The target was a DUF3892 domain-containing protein from Sphingobacteriaceae.

Target sequence: MASYRVVCITKPDVQSSNEHITRIGYYESALRPKVIITVEEAIQRIDRNSTEFYVSTPAGTAYVKVERPNGRRPYIRTVPDRTEKDNLLSLPQC

Starting nanobody, numbered sequentially along the chain: QVQLQESGGGLVQAGGSLRLSCAASGNLFSDNVMGWYRQAPGKEREFVAGISRSGRTDYADSVKGRFTISRDNAKNTVYLQMNSLKPEDTAVYYCAVAQIDPRNPYDYTYYWGQGTQVTVSS

Backbone model:
Amino acid sequence: MASYRVVCITKPDVQSSNEHITRIGYYESALRPKVIITVEEAIQRIDRNSTEFYVSTPAGTAYVKVERPNGRRPYIRTVPDRTEKDNLLSLPQC
Amino acid sequence: QVQLQESGGGLVQAGGSLRLSCAASGNLFSDNVMGWYRQAPGKEREFVAGISRSGRTDYADSVKGRFTISRDNAKNTVYLQMNSLKPEDTAVYYCAVAQIDPRNPYDYTYYWGQGTQVTVSS
């Protein structure tokens, strides 16, 4: 199973919630170009256990998980930190 | 904050070999990756090879089996052994370092050398 650090996300604006994340960016190798995939592709890779994604902060590592609300499309979030802040939402735009 | 100096370029006939070296100095963090890019006239800079501090290597498909990257962590120096050189390998070769700046821990910071010319004649 591959494990990648998420370094950026795409959302409409700074106040957008996890449900509005459309893409994530990560490196397969530091000297190769950043890879950007859709949230749908990320979810597929998580669901089939081929890839895990994480965010790294000074407080620690938070892994990306899939949320599946009834009647709405799935979205991604990290496990909440001690402040209940989602570290994905603090990442730069890509 | 990181300075890179390449050496070892030159003119060589097709089928020949060259060994590039690049010494890094300055603020190197423990999780850096060193490697090589190249740029031929009229083309974009392209990845050639990279090596992590632990020795994990990565190669562009066009150089696999012909080029070997290595590093000496004590000297902060990366090497590129280029064998079976072809005219299409002609380019300026740039040393690169990628590392995570503690003040911006979300993405890599990249440093580049000035480049060294490699010319492969037929």

No binding was measured; all structures and outcomes described here were computed predictions.

Mutant 1 carried Asp58→Gly in CDR2 of the binder. Asp58 had formed a salt bridge with target Arg32, lain against that side chain, and hydrogen-bonded to target Ser29. The edit was predicted to weaken binding greatly, and the starting design remained the baseline. The mutant could not be placed reliably on the target. Glycine has no side chain, so the loss of a negative partner for Arg32 was a likely cause, although added backbone flexibility may have contributed.

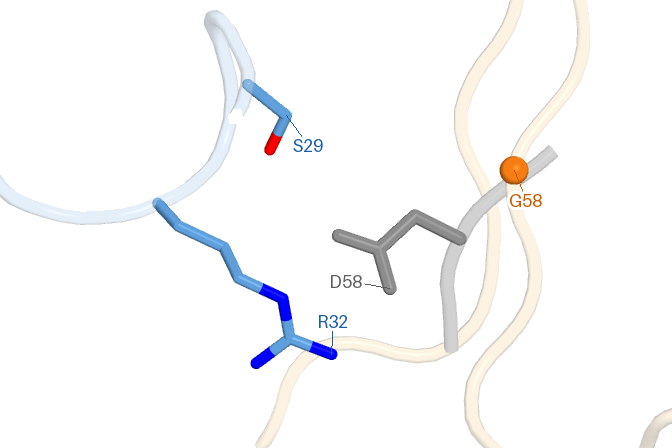
Asp58→Gly beside target Ser29 and Arg32, with the old side chain in gray, the new residue in orange and target residues in blue. In every panel, a dashed line is a polar contact in that particular model; the description keeps to bonds found in a majority of the models.

Mutant 2 carried Phe29→Ser in CDR1, where the binder's phenylalanine had made no consistent contact with the target. The edit strengthened predicted binding, and this mutant became the baseline. The serine made no consistent contact either, so the interface did not account for the gain. A small polar residue may have altered the conformation of the loop.

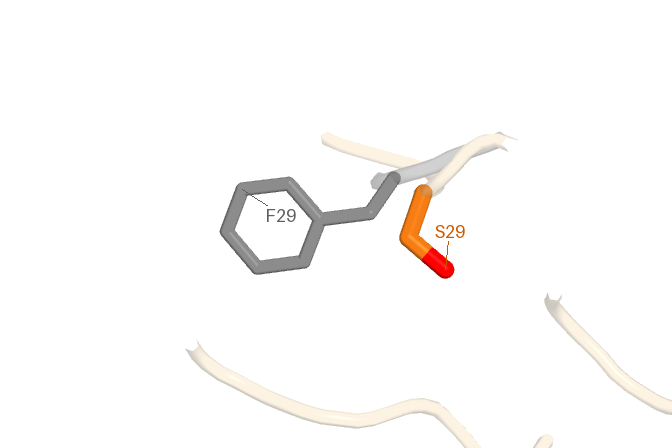
Phe29→Ser in the binder, with no target residue near enough to be drawn.

Mutant 3 carried Ile100→Asp in CDR3. The isoleucine had only grazed target Arg5. The change was predicted to help binding and was added to the baseline. Asp100 had no persistent contact with the target, and no salt bridge to Arg5 appeared. A negative charge in the vicinity of that arginine might have been favorable at longer range, but the contacts themselves offered no explanation.

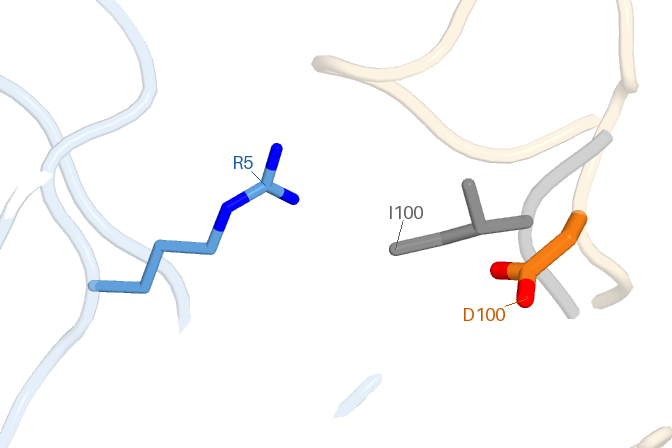
Ile100→Asp shown with target Arg5.

Mutant 4 carried Val33→Pro in CDR1. The valine had rested against Ala30 and Leu31, nonpolar residues in a target loop. The net result was essentially unaffected binding in the prediction, and the edit was not retained. Pro33 kept the contact with Ala30 but not with Leu31, and binder Ala98 and Tyr110 also lost their packing against Leu31. Proline is compact and nonpolar like valine, which may explain why it was tolerated despite these losses.

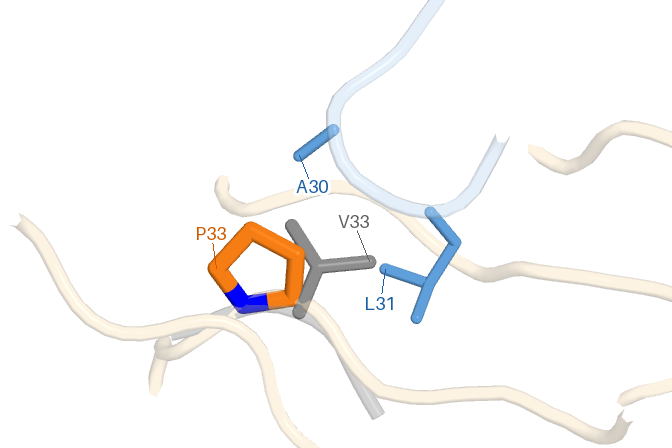
Val33→Pro beside target Ala30 and Leu31.

Mutant 5 combined Asp58→Trp and Tyr59→Lys in CDR2 with Tyr108→Met in CDR3. Asp58 had engaged target Ser29 and Arg32, the backbone of Tyr59 had hydrogen-bonded to Arg32, and Tyr108 had lain against target Tyr27 and Ala30. Relative to the baseline, the mutant was predicted to bind far worse, and it was discarded. No dependable binding arrangement emerged. The edits removed an acid and added a positive charge near Arg32, and also took an aromatic ring away from Tyr27. Any of these could have been harmful, and their effects could not be separated.

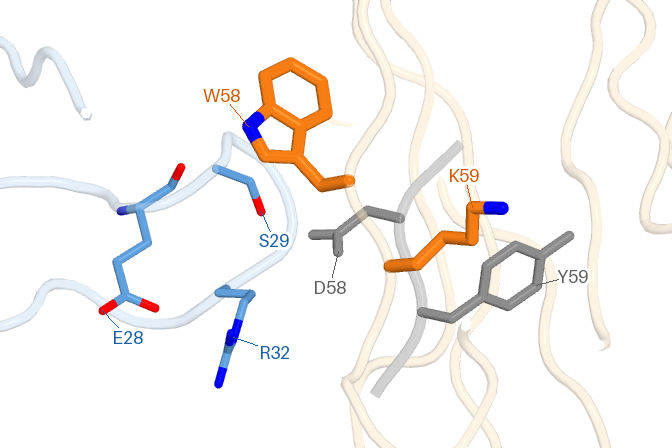
Asp58→Trp and Tyr59→Lys with target Glu28, Ser29 and Arg32.

Mutant 6 combined Val33→Pro with Ala96→Met and Thr109→Lys, both in CDR3. Val33 had contacted target Ala30 and Leu31, Ala96 had just reached Leu31, and Thr109 had no regular partner on the target. With these edits, predicted binding improved, and all three entered the baseline. Met96 lay against Leu31, Pro33 touched Ala30 and Leu31, and Lys109 made no lasting contact. Elsewhere, binder Tyr37 lost its packing against Leu31, Ala98 its packing against Ala30, and Asp58 its hydrogen bond to target Ser29. The longer, flexible methionine plausibly filled space around the leucine. Since Val33→Pro alone had been neutral, the gain probably required at least one of the other edits, but neither was isolated.

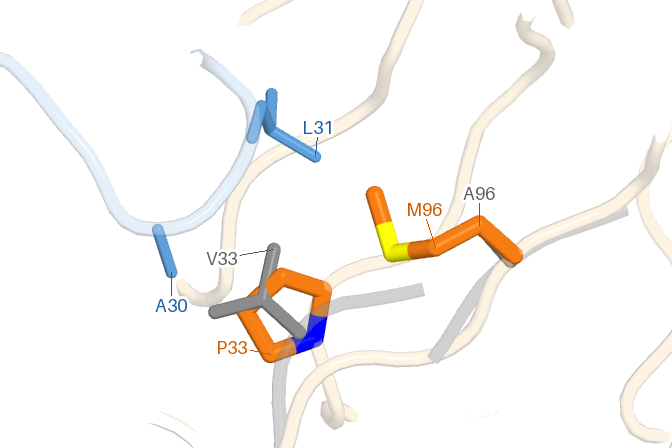
Val33→Pro and Ala96→Met with target Ala30 and Leu31.

Mutant 7 combined Ser52→Gly and Asp58→Asn in CDR2 with the reversion Met96→Ala. Ser52 had brushed target Leu31, Asp58 had formed the salt bridge with Arg32, and Met96 had nestled against Leu31. Together the edits were predicted to weaken binding, and none was kept. Asn58 still lay against Arg32 and hydrogen-bonded to it, but a neutral amide cannot form a salt bridge. Gly52 had no consistent contact and Ala96 only grazed Leu31, while binder Tyr110 gained packing against that leucine. Loss of the charge pair and reduced bulk at position 96 were both plausible causes.

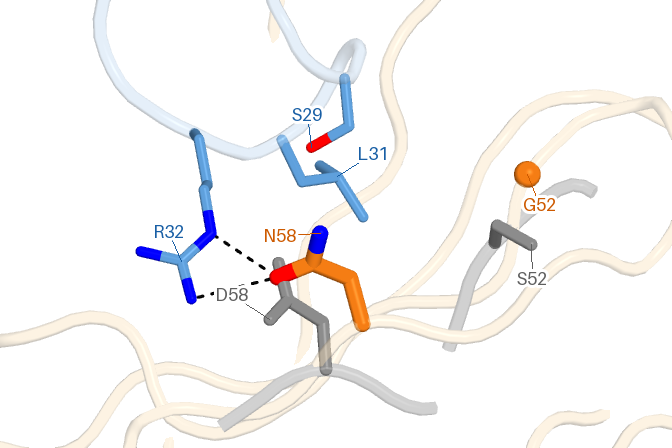
Asp58→Asn and Ser52→Gly with target Ser29, Leu31 and Arg32.

Mutant 8 carried Tyr108→His in CDR3, where the tyrosine had rested against target Tyr27 and Ala30. The edit greatly weakened predicted binding to the target, and the baseline stood. His108 touched the same residues, so a change of partners did not explain the loss. The smaller, more polar imidazole may have covered this largely nonpolar patch less effectively than the tyrosine ring.

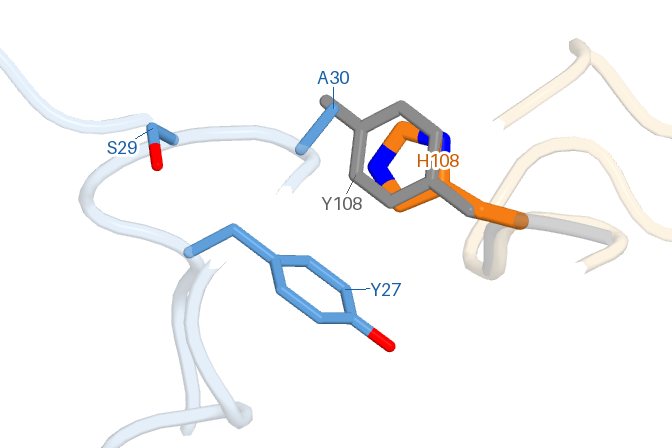
Tyr108→His with target Tyr27, Ser29 and Ala30.

Mutant 9 carried Asp107→Glu in CDR3. The aspartate had hydrogen-bonded to target Tyr27 and formed a salt bridge with target Lys34. The change was roughly neutral for predicted binding, so Asp107 was kept. Glu107 reproduced these interactions, and binder Ala98 regained contact with Ala30. The site apparently accommodated an extra methylene group when the carboxylate was preserved.

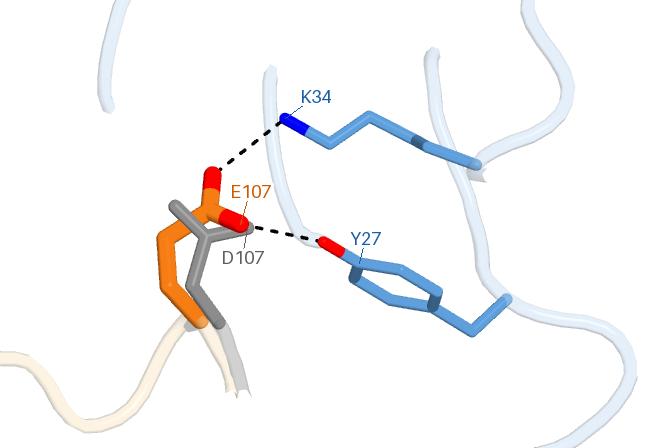
Asp107→Glu with target Tyr27 and Lys34.

Mutant 10 combined Gly50→Ala in CDR2 with Ala98→Leu and Asp107→Gly in CDR3. Gly50 and Ala98 had made only marginal contact with target Leu31 and Ala30, respectively, whereas Asp107 had bonded to Tyr27 and Lys34. The overall prediction was much poorer binding, and the edits were dropped. The position of the mutant on the target was too uncertain to assign contacts. Removing the carboxylate could have been responsible, as could crowding of the target loop by the enlarged residues at positions 50 and 98.

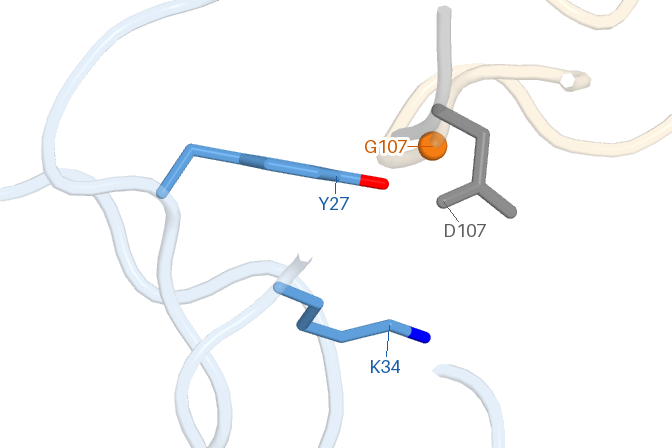
Asp107→Gly with target Tyr27 and Lys34.

Mutant 11 combined Tyr59→His, Tyr106→Phe and Tyr108→Asn. Tyr59 had bonded to target Arg32 through its backbone. Tyr106, in CDR3, had lain across target Arg5 and Val7 in a strand and Leu91 and Pro92 in a loop, and Tyr108 had covered Tyr27 and Ala30. Compared with the baseline, this mutant was expected to bind far worse, and it was not carried forward. His59 preserved the backbone hydrogen bond, which needs no particular side chain. Phe106, however, only skimmed target Arg5, Val7 and Ser56, and Asn108 only grazed Ala30. Diminished aromatic packing in CDR3 was the likely cause, although the share of each edit was unknown.

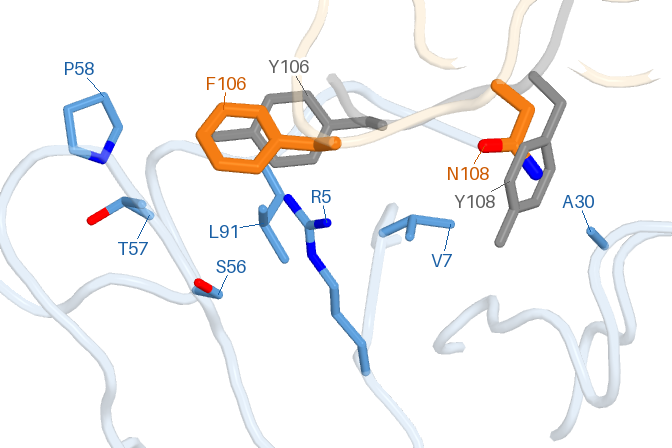
Tyr106→Phe and Tyr108→Asn with nearby target residues, including Arg5, Val7, Ala30, Ser56 and Leu91.

Mutant 12 combined Gly50→Asn, Tyr106→Phe and Tyr110→Ser. Gly50 had lain at the edge of target Leu31, Tyr106 had contacted Arg5, Val7, Leu91 and Pro92, and Tyr110, in CDR3, had hydrogen-bonded to the backbone of target Ala30. With these edits, computed binding weakened sharply, and the baseline was unchanged. No trustworthy model of the complex was obtained. Asparagine may have crowded Leu31, phenylalanine lacked the tyrosine hydroxyl, and serine was probably too short to reach Ala30, but no single edit could be held responsible.

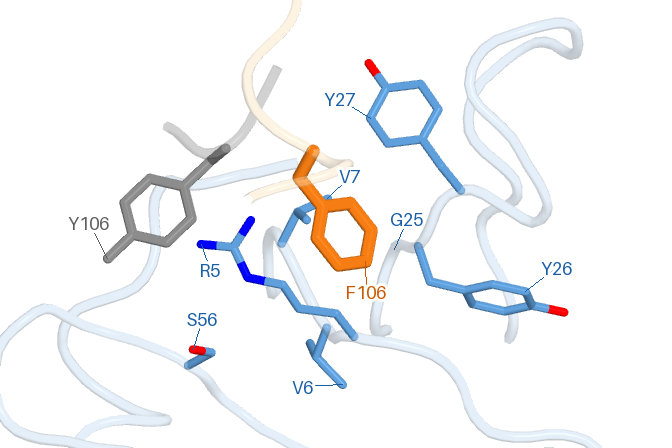
Tyr106→Phe, with the mutant overlaid on the baseline's pose, near target residues including Arg5, Val7, Tyr27 and Ser56.

Mutant 13 carried Asp107→Leu alone, replacing the binder's polar partner for target Tyr27 and Lys34. The edit was predicted to weaken binding markedly and was not adopted. Leu107 lay against target Val7 and Tyr27, but the hydrogen bond and salt bridge were gone. Because leucine is close to aspartate in size and shape, the result suggested that the carboxylate mattered and that nonpolar contact could not compensate for it.

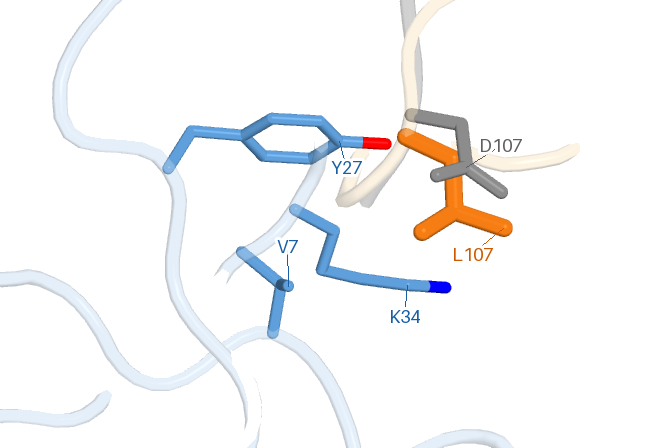
Asp107→Leu with target Val7, Tyr27 and Lys34.

Mutant 14 carried Asp107→Val, again replacing the aspartate that had bonded to target Tyr27 and Lys34. The edit greatly reduced predicted binding to the target, and Asp107 stayed in the baseline. Val107 made only a glancing contact with target Arg5. Binder Tyr106 lost its packing against Val7 and Leu91, and Pro33 lost Leu31, while Tyr110 gained contact with Tyr27. These shifts suggested that the missing charge pair, perhaps together with the branching of valine near the backbone, changed how the binder sat.

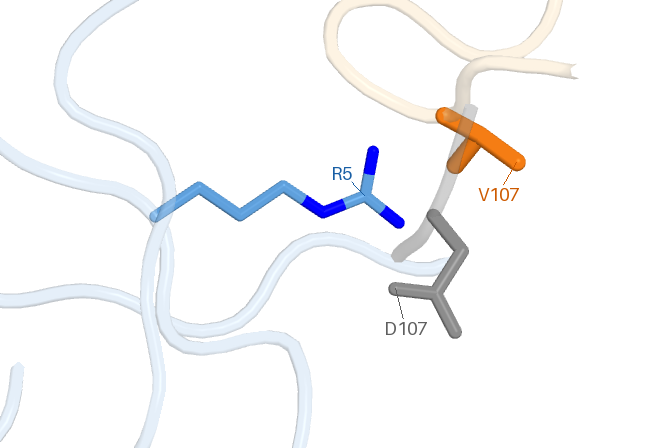
Asp107→Val near target Arg5, with the baseline binder overlaid on the mutant's pose.

Mutant 15 carried Tyr108→Asp, at the position where the aromatic ring had lain against target Tyr27 and Ala30. The change was predicted to hurt binding severely and was set aside. The mutant had no well-defined position on the target. A short, charged side chain would cover little of this patch and be costly to bury. This agreed with the histidine result and with the combinations containing methionine or asparagine here.

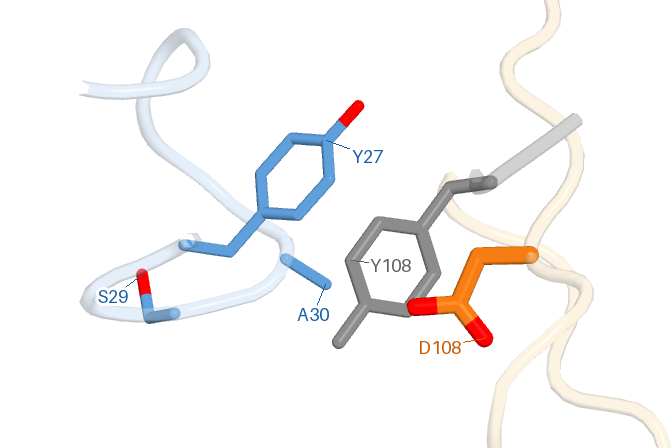
Tyr108→Asp, with the mutant overlaid on the baseline's pose, beside target Tyr27, Ser29 and Ala30.

Mutant 16 carried Asp58→Trp alone, replacing the salt-bridge partner of target Arg32. The net prediction was much poorer binding, and the edit was not kept. Trp58 lay against target Leu31 instead, and binder Ala98 and Tyr110 gained packing against Ala30. However, Phe47 lost its contact with Leu31, Tyr59 its backbone hydrogen bond to Arg32, and Tyr106 its packing against Arg5. The bulky indole appeared to disturb the interface while also removing the charge, which every replacement tried at position 58 had lacked.

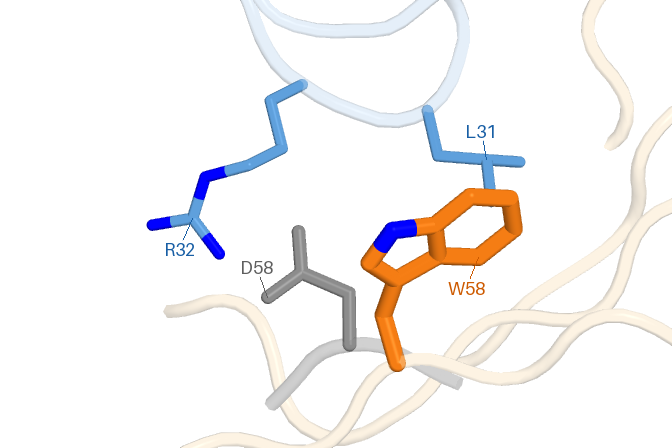
Asp58→Trp with target Leu31 and Arg32.

The best design overall was mutant 6, which differed from the start by Phe29→Ser, Val33→Pro, Ala96→Met, Ile100→Asp and Thr109→Lys. It was predicted to bind far better than the starting nanobody, with moderate confidence in the modelled interface.

Final sequence: QVQLQESGGGLVQAGGSLRLSCAASGNLSSDNPMGWYRQAPGKEREFVAGISRSGRTDYADSVKGRFTISRDNAKNTVYLQMNSLKPEDTAVYYCMVAQDDPRNPYDYKYYWGQGTQVTVSS

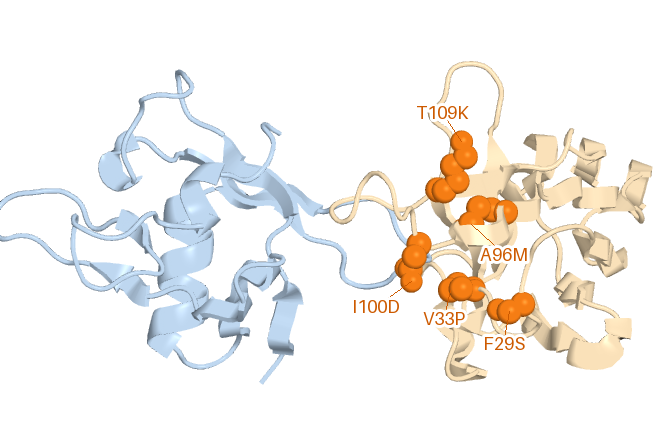
The whole final complex, with the target in pale blue, the binder in pale orange and side chains that differ from the start as orange spheres.

The predictions favored a binder that gripped the target's Tyr27–Lys34 loop with nonpolar side chains and paired its positive charges with acids. The best-supported preferences were for aspartate at binder position 58 opposite Arg32, aspartate or glutamate at 107 opposite Tyr27 and Lys34, and tyrosine at 108 against Tyr27 and Ala30. Target Leu31 was surrounded by binder Pro33, Met96 and framework Phe47, while binder Tyr37 and Tyr110 hydrogen-bonded to the backbone of Leu31 and Ala30, respectively. The binder's own backbone bonded to Arg32 at Tyr59 and to Arg5 at Pro105, and Tyr106 covered the patch formed by target Arg5, Val7, Leu91 and Pro92.

The predictions disfavored removing either acid, even when a hydrophobic replacement found new contacts, and disfavored smaller polar or charged residues at position 108. Enlarging Gly50 or Ala98, or replacing Tyr106 or Tyr110, was tried only in combinations, so those edits remained suspect without being individually implicated. The predicted gains came from leaving the acids and interface tyrosines in place, with small polar or acidic residues at the peripheral positions 29 and 100, and possibly from fuller nonpolar packing around target Leu31.